# Nanobody design against a Methylovulum DUF3168 domain-containing protein

The starting design is a nanobody with this sequence: QVQLQESGGGLVQAGGSLRLSCAASGSIDSDYLFGWYRQAPGKQRELVAVIFDTQKAYADSVKGRFTISRDNAKNTVYLQMDSLRPEDTAVYYCNAFNLEDDSEDYWGQGTQVTVSS

Its target is a DUF3168 domain-containing protein from Methylovulum: MAPDLMLETVAWSFKEPLPDSPAALIDAISVYYAEINAPEPFDKALLASTSPFKHLAVRYKCWLPQTNEQNQVLEWGMVEMTASIDGDGKWLTYADILWQLHKAVYPYLKNTDHHYFEGLELTGESPEGATEYTVWLGS

The predicted pose of the binder on its target:
């Protein structure tokens, strides 16, 4: 059974530079926890543990410019992107999931108010049939 | 300095399929958000699908029927269009947009898709 919530206890910001790997992400989160004086300790063992997924989809909102034929921006439109997170045939660790999510959202979210990771909520199935989560983002 | 060339358009009966291709060439020195847009006569250009790395978005009107994909080795983006309807008739444009630098917004010349009933 897919859990209703994942990683909701992990503090992170997608505005942080993209770590080089899932292992580097665990180290970066440890540093981040110290920088924000987090009230609870970072659970590294959670991130290193194996999730119940070999692949999943994550939905997030971003804003893209809507342009006319003369490349003039008419408005900023909200778009719901779906990122595919894949273990390449292997079970994903939670670090793998969070790292691939960071990689996917980083270009869109690094310059926005809503870049704090607050967890993943089970919201259904993607058009391709993958279990789908929606990311919770805070400001 | 990025050139985009669409191909694969044509005339097809309703219920049929087409596959559009967008070959990107030139100085590709960033990772771009690639997209397909369409414009029917008398209407504004509208988003059909976008892809960046492995992440995708689709207009509601095409979800479940169209699939965007990318071949990084060939710098080519595809739009597989299935279960085509007459309302899909439009000129389809490929777009490459740099999320880091909004002055980099490249468009192809378009390819006509006509779906007959």
């Amino acid at each position: 059974m897919a859990p209703d919530l994942m990683l909701e206890t992990v503090a992170w910001s997608f505005k942080e530079p993209l770590p080089d790997s899932p292992a580097a992400l665990i180290d970066a989160i440890s540093v981040y926890y110290a920088e924000i004086n987090a009230p609870e300790p970072f659970d590294k063992a959670l991130l290193a543990s194996t999730s119940p997924f070999k692949h999943l989809a994550v939905r997030y909102k971003c804003w893209l410019p809507q342009t006319n034929e003369q490349n003039q921006v008419l408005e900023w439109g909200m778009v719901e992107m779906t990122a595919s997170i894949d273990g390449d045939g292997k079970w994903l660790t939670y670090a793998d999931i969070l790292w691939q999510l960071h990689k996917a959202v980083y270009p869109y979210l690094k310059n926005t108010d809503h870049h704090y990771f607050e967890g993943l909520e089970l919201t259904g199935e993607s058009p391709e049939g993958a279990t789908e989560y929606t990311v919770w983002l805070g400001s | 300095q990025v050139q985009l060339q669409e191909s694969g358009g044509g005339l097809v009966q309703a219920g049929g399929s087409l596959r559009l291709s967008c070959a990107a060439s030139g100085s590709i020195d960033s990772d771009y958000l690639f997209g397909w847009y369409r414009q029917a006569p008398g209407k504004q250009r509208e988003l059909v699908a976008v892809i960046f790395d492995t992440q995708k978005a689709y207009a509601d009107s095409v979800k479940g029927r169209f699939t965007i994909s990318r071949d990084n080795a060939k710098n080519t983006v595809y739009l597989q269009m299935d279960s085509l309807r007459p309302e899909d008739t439009a000129v389809y444009y490929c777009n490459a947009f740099n999320l880091e630098d909004d002055s980099e917004d490249y468009w192809g010349q378009g390819t006509q898709v006509t779906v007959s009933s």

Residues are numbered sequentially along each chain, not by an antibody scheme, and belong to the binder unless marked as the target's.

The nanobody lays its CDR2 loop along a target strand, with Lys56 pairing backbone to backbone with target Thr82. Gln55 hydrogen-bonds to target Tyr60 and the backbone of target Ala104. Phe52 and the CDR3 residue Leu99 cover Pro107 and Tyr108 on a target helix, while Leu33 in CDR1 and Phe97 in CDR3 rest on target Leu64 and Pro65, respectively.

All structures and outcomes here are computed predictions, and real binding may differ. Each variant is built on and compared with the best design so far, called the template.

## CDR2 and its neighbouring loops

What happens when Asp53 to Gly is combined with Phe97 to Leu?

Result: Predicted affinity decreases, and the template stays. Phe97 lies against target Pro65, while Asp53 has no steady partner. The variant cannot be placed reliably on the target, so its contacts cannot show which mutation is responsible.

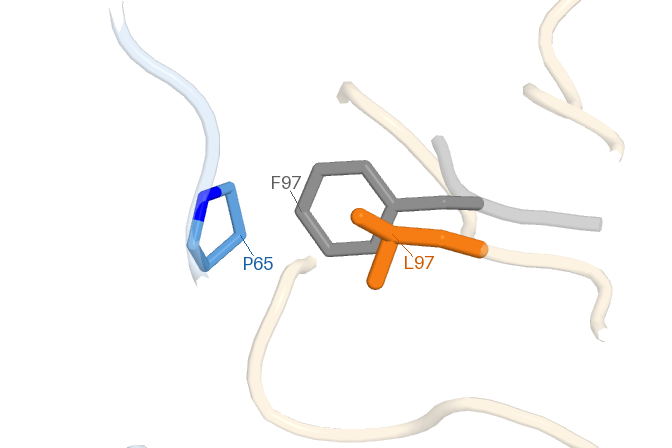
Phe97 to Leu beside target Pro65, with the old side chain gray, the new one orange and the target blue. The close-ups each come from a single predicted structure, whose polar contacts are dashed; some don't hold up in repeat predictions, and the text doesn't count them.

How does the design respond to Thr54 to Asn and Ser103 to Thr?

Result: Predicted affinity increases, and both mutations are kept. Asn54 hydrogen-bonds to the backbone of target Ser84, as threonine does, and neither residue at position 103 holds a steady contact. The contacts leave this gain unexplained.

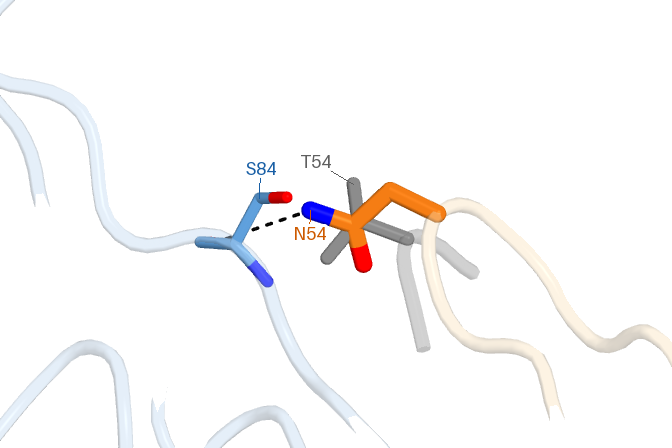
Thr54 to Asn beside target Ser84.

What follows from Leu33 to Gly together with Phe52 to Gln?

Result: There is a large decrease in predicted affinity, and the pair is dropped. In the template, Leu33 rests on target Leu64 and Phe52 on target Pro107, but the variant has no dependable binding position. Removing two hydrophobic contacts at once may be the cause, though their effects are not separated.

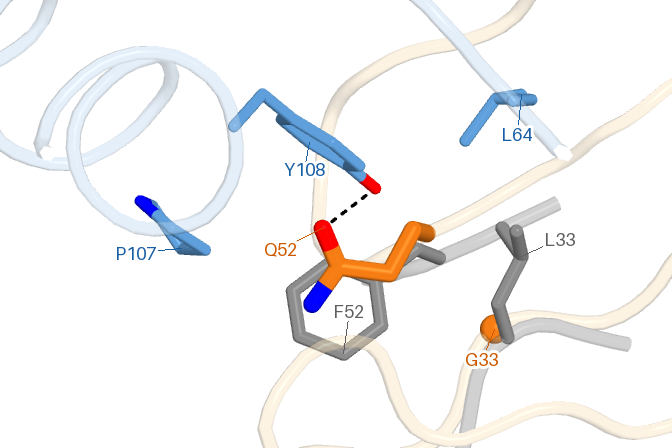
Phe52 to Gln and Leu33 to Gly, with target Leu64, Pro107 and Tyr108.

What do Ala57 to Gly and Asp105 to Ser do together?

Result: They increase predicted affinity and join the template. Ala57 sits against target Met81, whereas glycine only grazes target Val79, Glu80 and Met81. Ser105 trades aspartate's faint contact with target Thr67 for a hydrogen bond to target Asn71. The new bond or the extra room beside the strand may help, even though Asp60 now approaches the like-charged target Glu80.

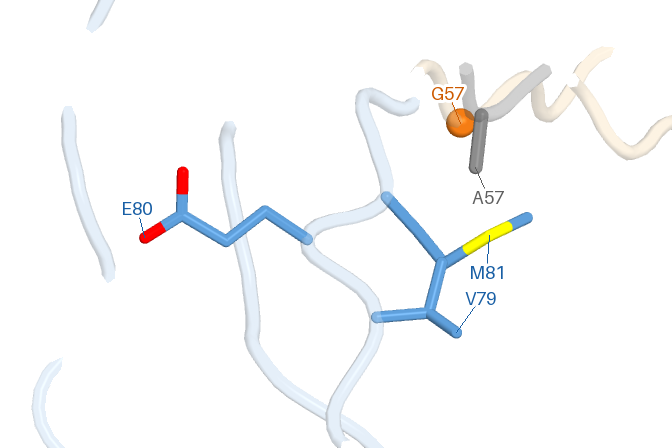
Ala57 to Gly opposite target Val79, Glu80 and Met81.

How does Phe52 to Gln fare alongside Gln55 to Asn?

Result: Predicted affinity increases greatly, making this the template. Gln52 exchanges the ring's contact with target Pro107 for a hydrogen bond to target Tyr108. The shorter Asn55 keeps both of glutamine's hydrogen bonds and adds packing against target Tyr60 and Met81. Asn54 now rests on target Ser84 but loses a hydrogen bond to it, and Asp60 no longer crowds target Glu80.

Both amides seem to suit a surface that offers polar groups among hydrophobic ones, although neither earns the credit alone. Since Gln52 is accepted here, Gly33 becomes the likelier cause of the earlier loss.

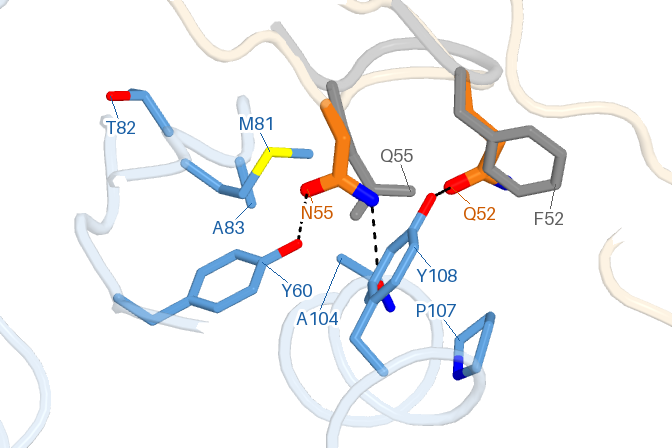
Gln55 to Asn and Phe52 to Gln among target Tyr60, Met81, Ala104, Pro107 and Tyr108.

## CDR3, the target loop and nearby contacts

What is the combined effect of Asp53 to Asn, Lys56 to Ile, Phe97 to Leu and Asp102 to Leu?

Result: Predicted affinity increases, and all four are carried forward. Leu102 settles on target Trp76, where aspartate has no steady contact, and Trp107 gains contacts with target Thr67 and Glu69. Ile56 preserves the backbone pairing with target Thr82, Leu97 still meets target Pro65, and Asn53 gives up only a faint touch on target Lys103. Covering the tryptophan with a hydrophobic side chain is a plausible source of the gain, but it is not tested alone.

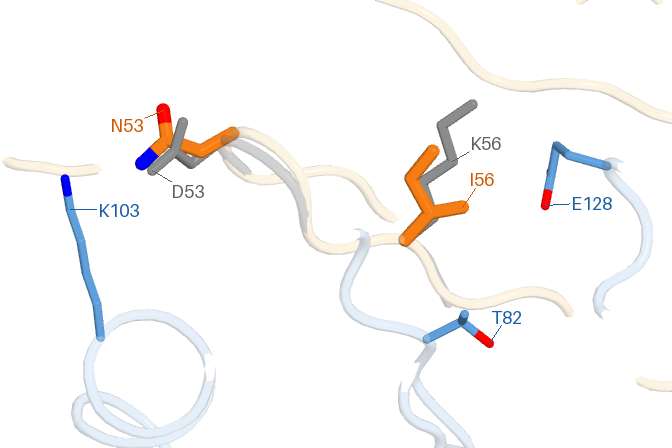
Lys56 to Ile and Asp53 to Asn, with target Thr82, Lys103 and Glu128.

What comes of Glu104 to Leu with Ser105 to Asn?

Result: Predicted affinity is essentially unchanged, so the template stands. Asn105 keeps serine's hydrogen bonds to target Thr67 and Asn71, and Leu104 loses only a glancing contact with the latter. Gains elsewhere, including a salt bridge from Glu100 to target Lys110, may be offset as Trp107 leaves target Thr67 and Glu69 for target Asn71.

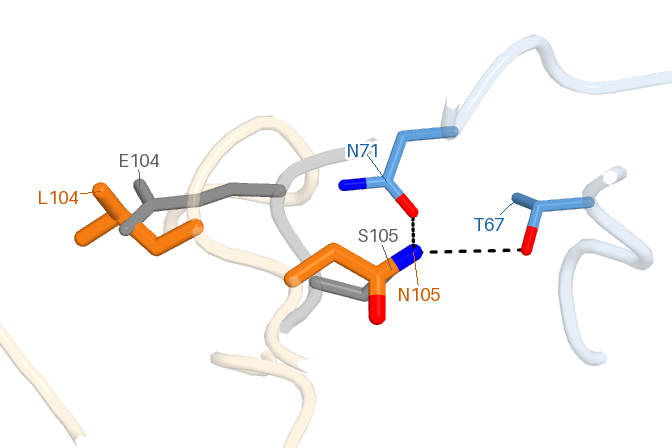
Ser105 to Asn and Glu104 to Leu beside target Thr67 and Asn71.

How do Leu33 to Ala and Ser105 to Glu affect the design?

Result: Predicted affinity decreases sharply, and neither is kept. Leu33 spans target Leu64 and Tyr108, but alanine scarcely reaches the tyrosine. The bond from Gln52 to that tyrosine disappears, as do the contacts of Trp107 with the target loop. Glu105 retains bonds to target Thr67 and Asn71, so lost bulk at position 33 is the likelier cause, consistent with the Gly33 variant.

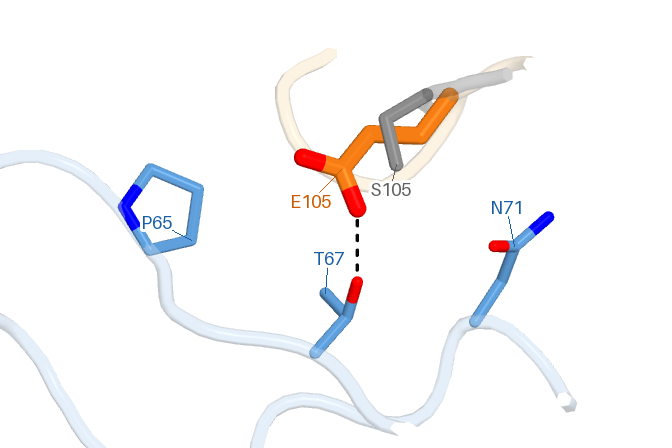
Ser105 to Glu with target Pro65, Thr67 and Asn71.

## The target helix and adjoining strands

What happens with Gln52 to Leu and Glu104 to Arg?

Result: The pair decreases predicted affinity and is set aside. Leu52 lies against target Pro107 and Tyr108 but cannot make glutamine's hydrogen bond to the tyrosine. Arg104 finds no steady partner, losing glutamate's light touch on target Asn71. Although Glu100 gains a salt bridge to target Lys110, the outcome suggests that position 52 benefits more from a hydrogen bond than from hydrophobic contact.

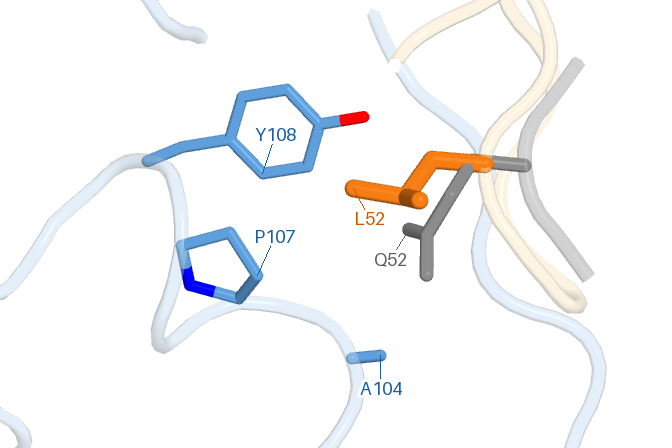
Gln52 to Leu facing target Ala104, Pro107 and Tyr108.

Where does Gly57 to Val, paired with Leu97 to Phe, take the design?

Result: A large decrease in predicted affinity leaves the template in place. Gly57 skims target Glu80 and Met81, and Leu97 meets target Pro65, but the variant yields no trustworthy arrangement. Earlier templates accommodate Phe97, which suggests that the branched valine crowds the target strand.

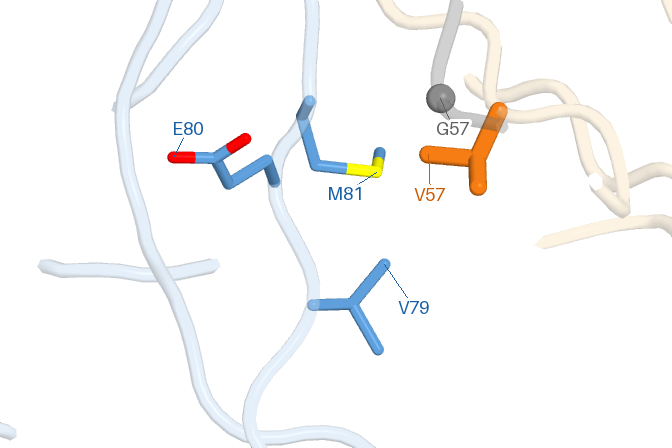
Gly57 to Val opposite target Val79, Glu80 and Met81.

What do Asn55 to Phe, Ile56 to Phe, Leu97 to Ser and Thr103 to Val produce?

Result: Predicted affinity decreases steeply, and all four are discarded. Phe55 contacts target Ala83 and Ala104 but lacks asparagine's hydrogen bonds, and Ser97 lets go of target Pro65. Phe56 keeps the backbone pairing, while Val103 gains packing against target Pro65, Asn71, Val73 and Trp76. The added hydrophobic contact apparently cannot repay the losses at positions 55 and 97.

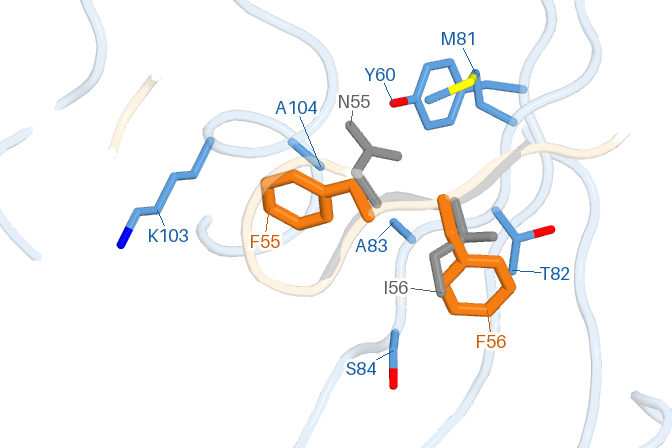
Asn55 to Phe and Ile56 to Phe near target Tyr60, Thr82, Ala83 and Ala104.

How does the template respond to Gln52 to Phe plus Asn55 to Phe?

Result: This variant greatly decreases predicted affinity and is not adopted. Phe52 leans on target Met81 and Tyr108, and Phe55 touches a broad patch including target Val58, Tyr60, Ala83 and Val105. However, the hydrogen bonds of both amides vanish, and Asn54 loses its backbone pairing and packing with target Ser84. The rings may both remove useful polar contacts and displace CDR2.

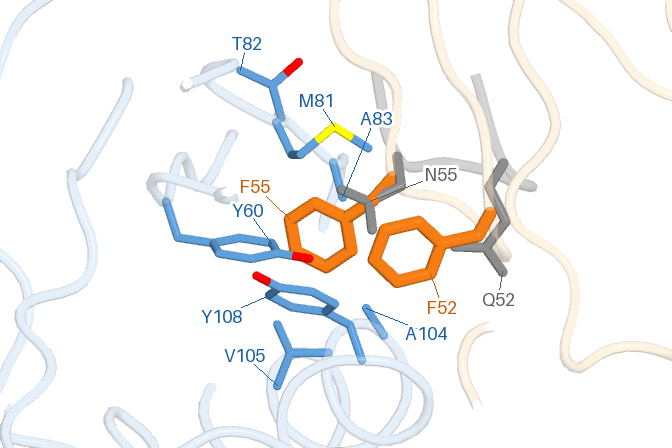
Asn55 to Phe and Gln52 to Phe among target Tyr60, Met81, Ala83, Ala104 and Tyr108.

## Positions across the three binding loops

What is the effect of Tyr32 to Phe and Asp101 to Asn?

Result: Predicted affinity holds about level, and the template is retained. Neither position contacts the target steadily before or after, which may be why the hydroxyl and the charge are dispensable.

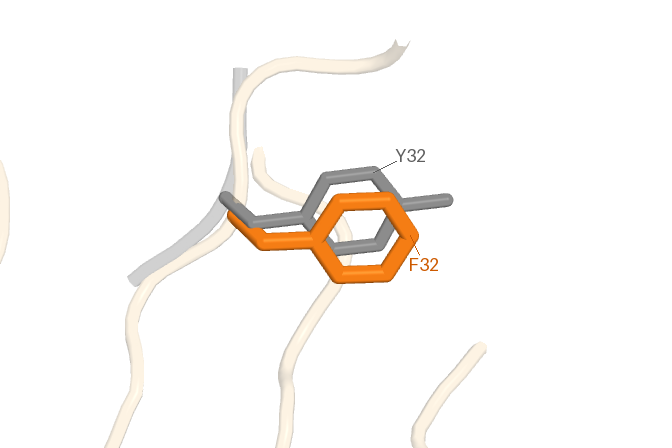
Tyr32 to Phe, with no target residue near enough to be drawn.

What about Phe34 to Leu with Glu104 to Leu?

Result: With predicted affinity about the same, neither mutation is taken up. Position 34 has no steady target partner in either form, and position 104 only brushes target Asn71 as glutamate or leucine.

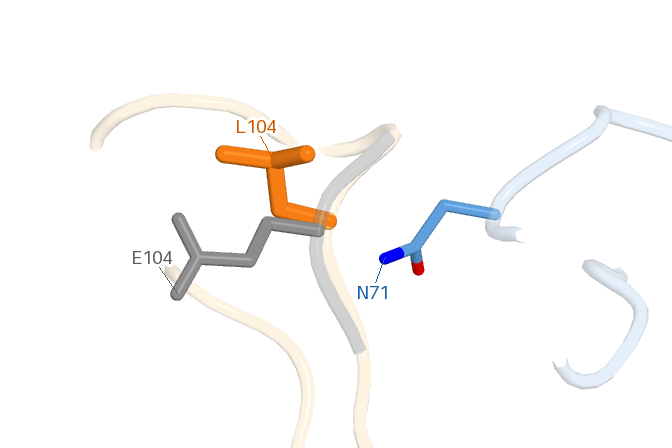
Glu104 to Leu beside target Asn71.

How does Gly57 to Asp fare with Thr103 to Ser?

Result: Predicted affinity decreases by a wide margin, and the template stays. Both original residues touch the target only lightly, and the variant cannot be positioned with confidence. The starting design tolerates Ser103, so Asp57 is the likelier cause: it would add bulk beside the strand and a negative charge near target Glu80.

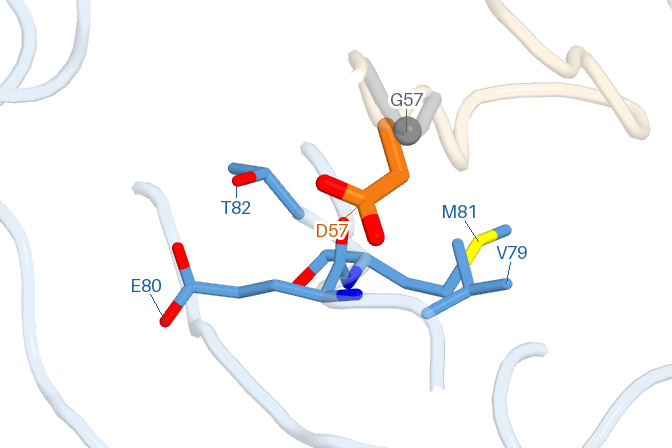
Gly57 to Asp laid onto the template's pose, with target Val79, Glu80, Met81 and Thr82.

## The whole interface

The best design overall has this sequence: QVQLQESGGGLVQAGGSLRLSCAASGSIDSDYLFGWYRQAPGKQRELVAVIQNNNIGYADSVKGRFTISRDNAKNTVYLQMDSLRPEDTAVYYCNALNLEDLTESYWGQGTQVTVSS

It carries Phe52 to Gln, Asp53 to Asn, Thr54 to Asn, Gln55 to Asn, Lys56 to Ile, Ala57 to Gly, Phe97 to Leu, Asp102 to Leu, Ser103 to Thr and Asp105 to Ser. Its predicted affinity is far above that of the start, and its interface is modelled with confidence. In the framework, Arg45 and Lys63 form salt bridges with target Glu69 and Glu80, respectively, although Asp60 again lies near target Glu80.

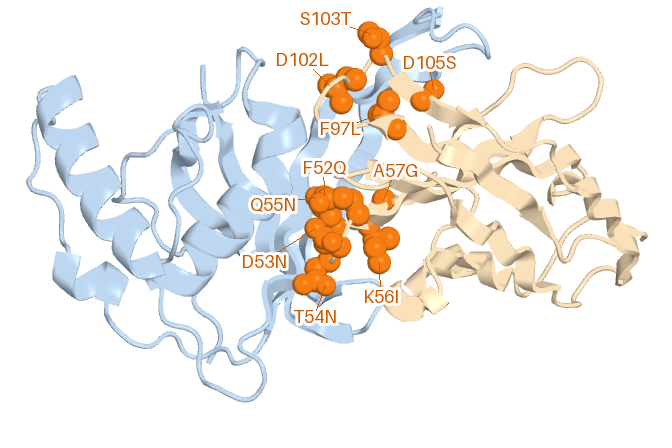
The final complex, with the target pale blue, the binder pale orange and side chains that differ from the start as orange spheres.

The predictions favor a CDR2 whose backbone pairs with target Thr82 and Ser84, with amide side chains alongside: Gln52 for target Tyr108, and Asn55 for target Tyr60 and Ala104. They also favor hydrophobic support from Leu33 on target Leu64 and Tyr108, Leu97 on target Pro65, Leu99 on the target helix and Leu102 on target Trp76. At position 105, a small neutral residue such as serine or asparagine suits target Thr67 and Asn71. Positions 32, 34, 101 and 104 appear more forgiving.

Because the mutations come in groups, these preferences are inferences. On that basis, the predictions argue against shrinking Leu33, replacing the amides at 52 and 55 with hydrophobic side chains, or putting a branched or acidic residue in place of Gly57.